# An antibody Fv against ribosome-binding factor A

## The starting design

We begin with an antibody Fv set against ribosome-binding factor A from Anaerofustis.

Target: MGYRIERVNELIKNELSLLIELELNDPRLKEAIISVVRVKATPDLKYAKVYVSVMGENNKKEEIIGVLDKAKGFLRKSIAKVLNTRNTPELIFELDNSLDYAMHIDEVLAGLDIKDDEYDR

Starting design: VH: QVQLQQSGAELVRPGTSVKMSCKAAGYDITQNDIGWIKQRPGHGLEWIGDIDPAYNKINYNEKFKVKATLTADTSSVTAYMQLSSLTSEDSAIYYCTRSDLDAFAYWGQGTLVTVSA VL: DIVMTQSPSSLAMSVGQKVTLSCKSSQSLQYLNSDINFLAWYQQKPGQSPKMLVYFANDRGSGVPDRFIGSGSGTDFTLTISSVQAEDLADYFCQQFKSKPFTFGAGTKLELK

A model of the two together, with the target as the first chain:
Amino acid sequence: MGYRIERVNELIKNELSLLIELELNDPRLKEAIISVVRVKATPDLKYAKVYVSVMGENNKKEEIIGVLDKAKGFLRKSIAKVLNTRNTPELIFELDNSLDYAMHIDEVLAGLDIKDDEYDR
Amino acid sequence: QVQLQQSGAELVRPGTSVKMSCKAAGYDITQNDIGWIKQRPGHGLEWIGDIDPAYNKINYNEKFKVKATLTADTSSVTAYMQLSSLTSEDSAIYYCTRSDLDAFAYWGQGTLVTVSA
Amino acid sequence: DIVMTQSPSSLAMSVGQKVTLSCKSSQSLQYLNSDINFLAWYQQKPGQSPKMLVYFANDRGSGVPDRFIGSGSGTDFTLTISSVQAEDLADYFCQQFKSKPFTFGAGTKLELK
């Protein structure tokens, strides 16, 4: 019985979130606030794009993406166990800046008083 | 089997608007952006924009940001594109697409729009 | 915007010949200097919608015959048809999907000699 792609995306997202928080020991990852926002896998499971939010300056964000990509062999092995499939997608990490934008808007609104509920976080 | 069924050909006057539809059907329809592509004879293929219907997130090519409005209705599994202030430059075939990570894996049959005085 | 340049603009071939189509991008399409490249190839027959042949530069789409071979990296890409068939007569477009706006080459028309 095969998985629906939505379930595959959820399994990958959850496993990557756990691995980044608990299993990767690179100090650059430990010093950063990192969230896996979304995963989109191709239906043939050859590729998965992983959208990652990183708080901080742009040069640090690109560094974090590089660190995650270098760990992709370890990450893919763990994902393979969860998916229980013969093939595990190649991981493509991409920055998602939506959390930074939302936090910046909240800072501006805090200076204007009220209105956090007007912007989705 | 993924299928994209587009609305029929439109013959319209300059200065008016047109709204075309793209209805999705198939096995795995929930995780793909719906893209829109313009094709004119001699001008190749131009990406207009895309919409993620699950999050209602829309991206436009700057060239089309005023011309085109993208919407989607997840309950009917239909994406829409409205073109405004039509001119002869807007006469084209318009395709909707479903992408696998922004490669356009599936294409509708196209909607021909003819703008004529 | 990333400019996509295809050559030749047209090509006449006989059935059974090997065909090589060129696509060049104004910027690198590589993911992090890897062997993953954000490039796709499409075939469009007269009166039909485009059909994806290749994505990520060298992966054939579902149901695409083995004679279609995508290759290249960075800024230089090719689509090779190892032995042209009559049904391969079409327009061929490359597309970058590294950054928005996504852009296409002007196409190569493949004709029967």

Numbering runs sequentially along each chain. Every structure and outcome here is computed, and none has been checked by experiment.

The Fv sits on the target's strands and a neighbouring loop. Heavy-chain Asp33, Asp52 and Asp102 form salt bridges with a basic patch of target Arg38, Lys40 and Lys49, while heavy-chain Leu101 rests among Lys40, Thr42, Tyr47 and Lys49. Light-chain aromatic and aliphatic side chains cover target Tyr47 and Ile92.

Each trial mutates the best design so far, which we call the parent.

## Heavy-chain N32F+K57V

With N32F+K57V, the Fv is predicted to bind more tightly. Asn32 in CDR-H1 has no stable contact, whereas Phe32 lies against target Ile5 and Pro43. Position 57 in CDR-H2 makes no lasting contact as either residue, and heavy-chain Asp28 now approaches target Glu6. Covering nonpolar surface with the ring probably explains the gain, though the mutations are not tested separately. Both carry forward.

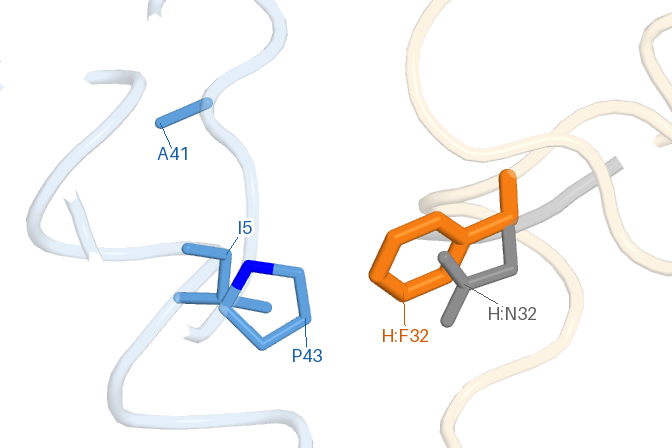
Heavy-chain N32F beside target Ile5, Ala41 and Pro43, with the old side chain gray, the new one orange and the target blue. The close-ups each come from a single predicted structure, whose polar contacts are dashed; the text follows the consensus of the predictions, so the two can differ.

## Light-chain Y31S+F56I

Y31S+F56I is predicted to be strongly deleterious. In the parent, Tyr31 in CDR-L1 hydrogen-bonds to target Asp69 and the Phe93 backbone and lies against Asp69 and Ile92. Phe56 in CDR-L2 covers target Tyr47 and Ile92. The mutant cannot be placed reliably, so we cannot read its contacts. Losing both rings plausibly removes too much packing, and the parent stays.

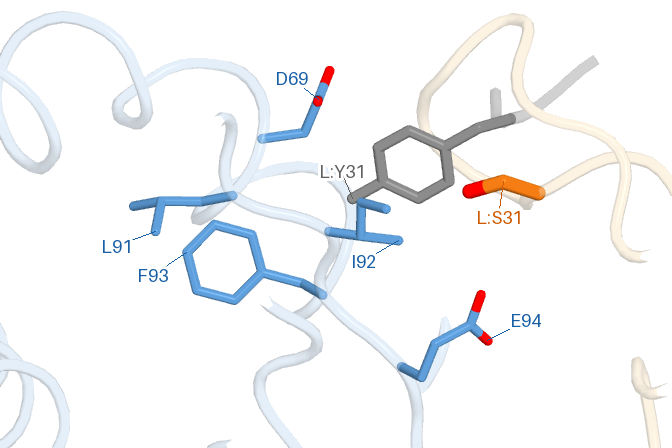
Light-chain Y31S with target Asp69 and the stretch from Leu91 to Glu94.

## Light-chain N37Q

N37Q is predicted to be neutral. Neither amide at this CDR-L1 position holds on to the target. Elsewhere, heavy-chain Asp52 and Tyr55 regain contact with target Arg38, and heavy-chain Asp102 nears target Glu94, to no net effect. We keep Asn37.

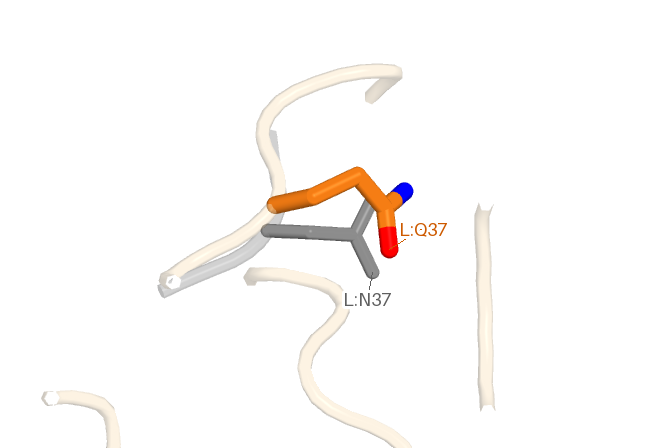
Light-chain N37Q, with no target residue near enough to draw.

## Light-chain D59N

The D59N variant is predicted to bind more tightly. Asp59 in CDR-L2 forms a salt bridge with target Lys46, and both hydrogen-bonds to and rests on Tyr47. Asn59 keeps the Tyr47 interactions but gives up the salt bridge, so the contacts alone do not explain the gain. Perhaps an uncharged amide costs less to strip of water beside that ring. This becomes the parent.

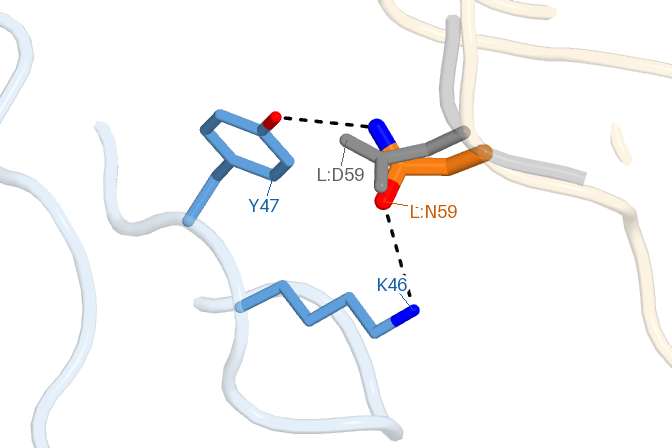
Light-chain D59N next to target Lys46 and Tyr47.

## Heavy-chain L101V

For L101V, the prediction is neutral. Leu101 in CDR-H3 touches target Lys40, Thr42, Tyr47, Ala48 and Lys49. The shorter valine reaches only Thr42 and Lys49, and light-chain Asn59 stops packing against Tyr47. A smaller hydrophobic side chain apparently suffices, but leucine stays.

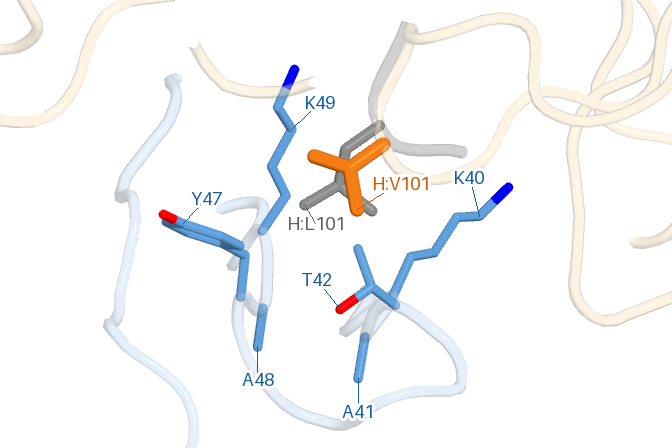
Heavy-chain L101V amid target Lys40 to Thr42 and Tyr47 to Lys49.

## Heavy-chain Y55L

Y55L is also predicted to be neutral. Tyr55 in CDR-H2 only grazes target Arg38, while leucine settles against it. That added contact seems worth little, and we retain tyrosine.

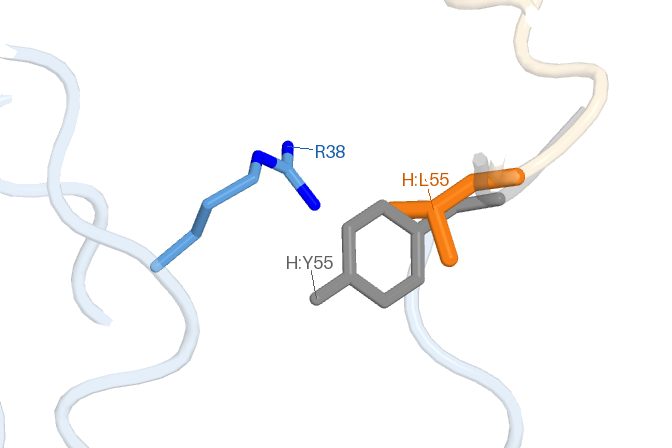
Heavy-chain Y55L beside target Arg38.

## Heavy-chain R98K

With R98K, the Fv is predicted to bind much more weakly. Arg98, at the base of CDR-H3, just brushes target Pro43, and lysine makes no stable contact. The larger change is in CDR-H1, where Gln31 loses its packing on target Ile5, and Phe32 loses both Ile5 and Pro43. Arginine may brace that loop through its guanidinium group, which lysine cannot copy despite its matching charge. Arg98 stays.

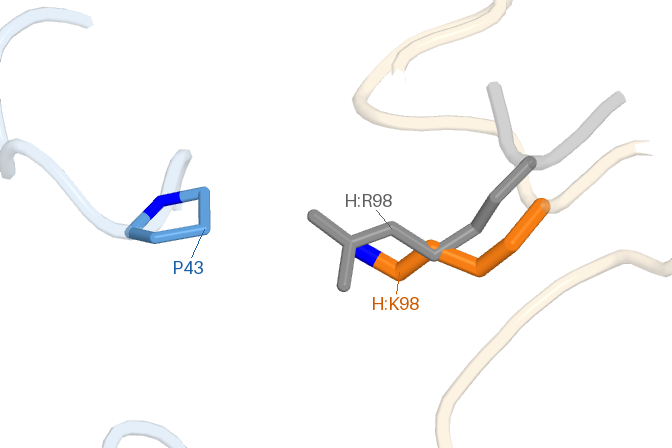
Heavy-chain R98K near target Pro43.

## Heavy-chain D28S

D28S is predicted to leave binding about the same. Asp28 in CDR-H1 sits near the like-charged target Glu6, which serine scarcely touches. Any repulsion there seems minor, and the parent stands.

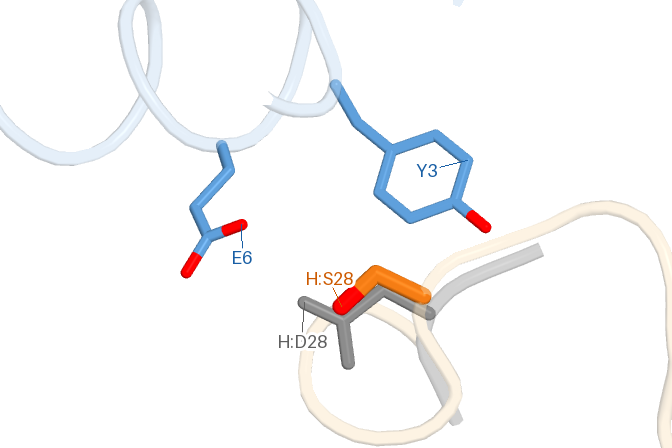
Heavy-chain D28S with target Tyr3 and Glu6.

## Heavy-chain D102E

D102E is predicted to be deleterious. Both acids at this CDR-H3 position form a salt bridge with target Lys49, but the longer glutamate also comes close to target Glu94. Repulsion may contribute, although Asp102 makes a similar approach in the N37Q trial without a net penalty. We keep aspartate.

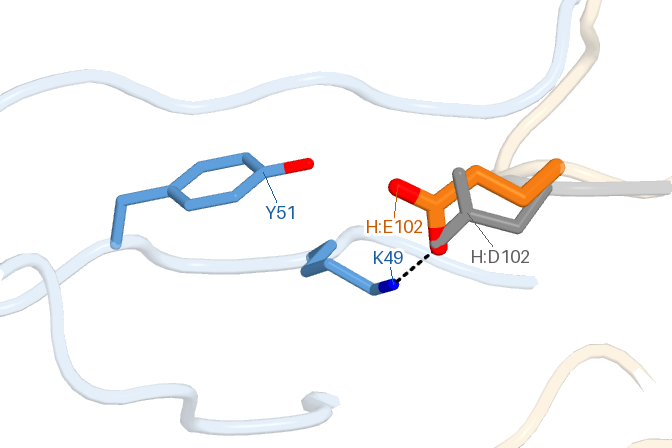
Heavy-chain D102E beside target Lys49 and Tyr51.

## Heavy-chain I34V + light-chain K100R

Together, I34V+K100R are predicted to be neutral. Position 34 in CDR-H1 has no lasting target contact either way. In CDR-L3, Lys100 has none either, and arginine merely skims target Glu94, probably too loosely to matter. Neither mutation is kept.

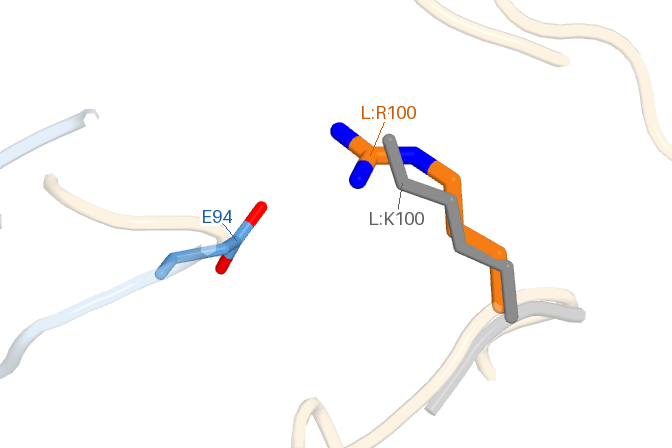
Light-chain K100R near target Glu94.

## Heavy-chain F32D+D33P

The F32D+D33P variant is predicted to bind more weakly. In CDR-H1, aspartate at 32 loses the ring's packing against target Ile5 and Pro43, while Pro33 trades a salt bridge with target Lys40 for a glancing touch. Heavy-chain Gln31 also loses its packing on target Ile5 and its hydrogen bond to Asn9, although light-chain Tyr31 gains packing on target Phe93. A charge suits the nonpolar patch poorly, and proline may distort the loop, so either could be responsible. The parent stays.

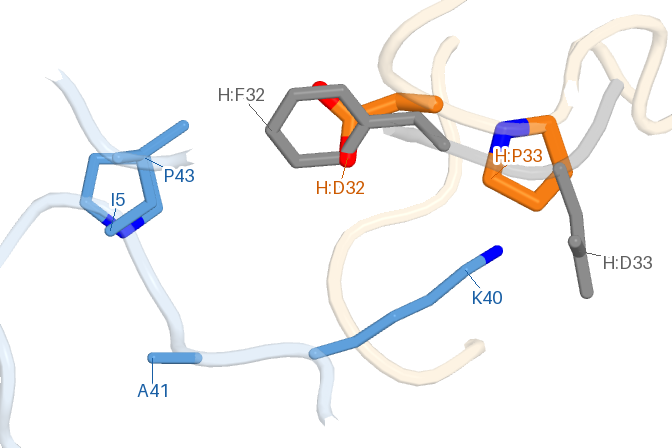
Heavy-chain F32D+D33P with target Ile5, Lys40, Ala41 and Pro43.

## Heavy-chain I34V+L101V

I34V+L101V is predicted to be neutral. Residue 34 again makes no stable contact, and Val101 again keeps only target Thr42 and Lys49. This agrees with L101V alone, and neither mutation carries forward.

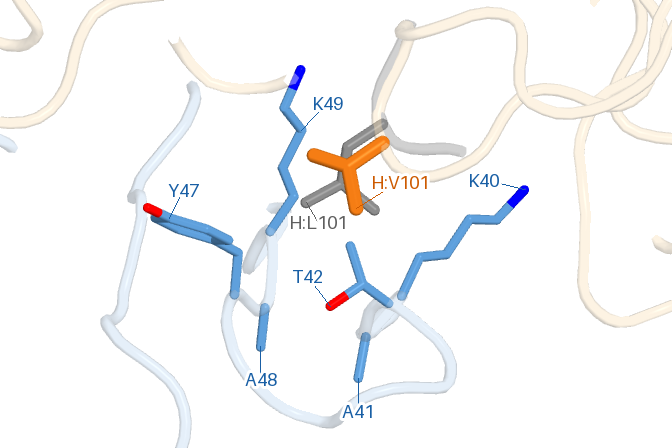
Heavy-chain L101V with target Lys40 to Thr42 and Tyr47 to Lys49.

## Heavy-chain D33S

On its own, D33S is predicted to be neutral. Serine gives up the salt bridge and hardly reaches target Lys40, which heavy-chain Asp52 may cover well enough. This suggests that F32D+D33P suffers from the change at 32 or from proline itself, more than from the missing bridge. Asp33 remains.

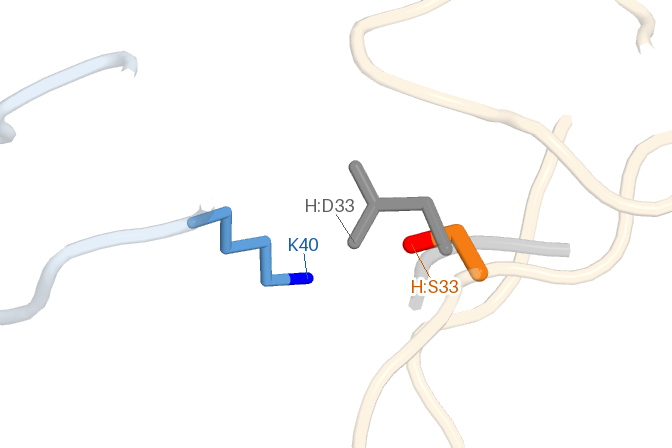
Heavy-chain D33S beside target Lys40.

## Light-chain Y31G+I36L

Y31G+I36L is predicted to bind far more weakly. In CDR-L1, Leu36 packs against target Tyr47 and Ile92 just as isoleucine does, but Gly31 loses all of the tyrosine's interactions. Light-chain Leu32 also leaves target Asp69, heavy-chain Phe32 leaves Ile5, and heavy-chain Leu101 leaves Ala48. A new backbone hydrogen bond from light-chain Asn33 to target Lys72 does not compensate. Losing Tyr31 is the likeliest cause, though no trial changes it alone. We keep the parent.

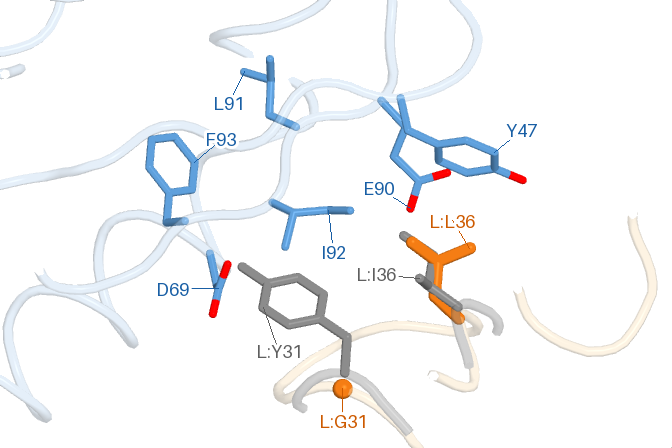
Light-chain Y31G+I36L with target Tyr47, Asp69 and Glu90 to Phe93.

## The resulting design

The best design carries heavy-chain N32F+K57V and light-chain D59N. Its interface is modelled with confidence, and it is predicted to bind much more tightly than the start.

Final design: VH: QVQLQQSGAELVRPGTSVKMSCKAAGYDITQFDIGWIKQRPGHGLEWIGDIDPAYNVINYNEKFKVKATLTADTSSVTAYMQLSSLTSEDSAIYYCTRSDLDAFAYWGQGTLVTVSA VL: DIVMTQSPSSLAMSVGQKVTLSCKSSQSLQYLNSDINFLAWYQQKPGQSPKMLVYFANNRGSGVPDRFIGSGSGTDFTLTISSVQAEDLADYFCQQFKSKPFTFGAGTKLELK

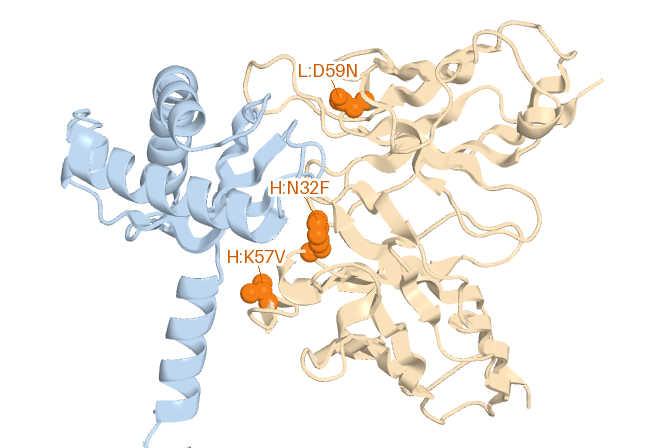
The whole complex, with the target pale blue, the Fv pale orange and side chains that differ from the start as orange spheres.

## What this target wants

The predictions favor nonpolar cover on two patches. For target Ile5 and Pro43, that means phenylalanine at heavy-chain 32, apparently supported by heavy-chain Arg98. Around target Tyr47 and Ile92, it means light-chain Tyr31, Ile36, Phe38, Tyr55 and Phe56, with Tyr31 also hydrogen-bonding to target Asp69 and Phe93. Beside Tyr47, an amide at light-chain 59 is preferred to an acid.

At the basic patch, they favor a short acid at heavy-chain 102, and accept leucine or valine at heavy-chain 101. Not every salt bridge matters, since those from heavy-chain 33 and light-chain 59 appear dispensable.

They argue against lysine at heavy-chain 98, glutamate at heavy-chain 102, the heavy-chain F32D+D33P pair, and combinations that strip the ring from light-chain 31.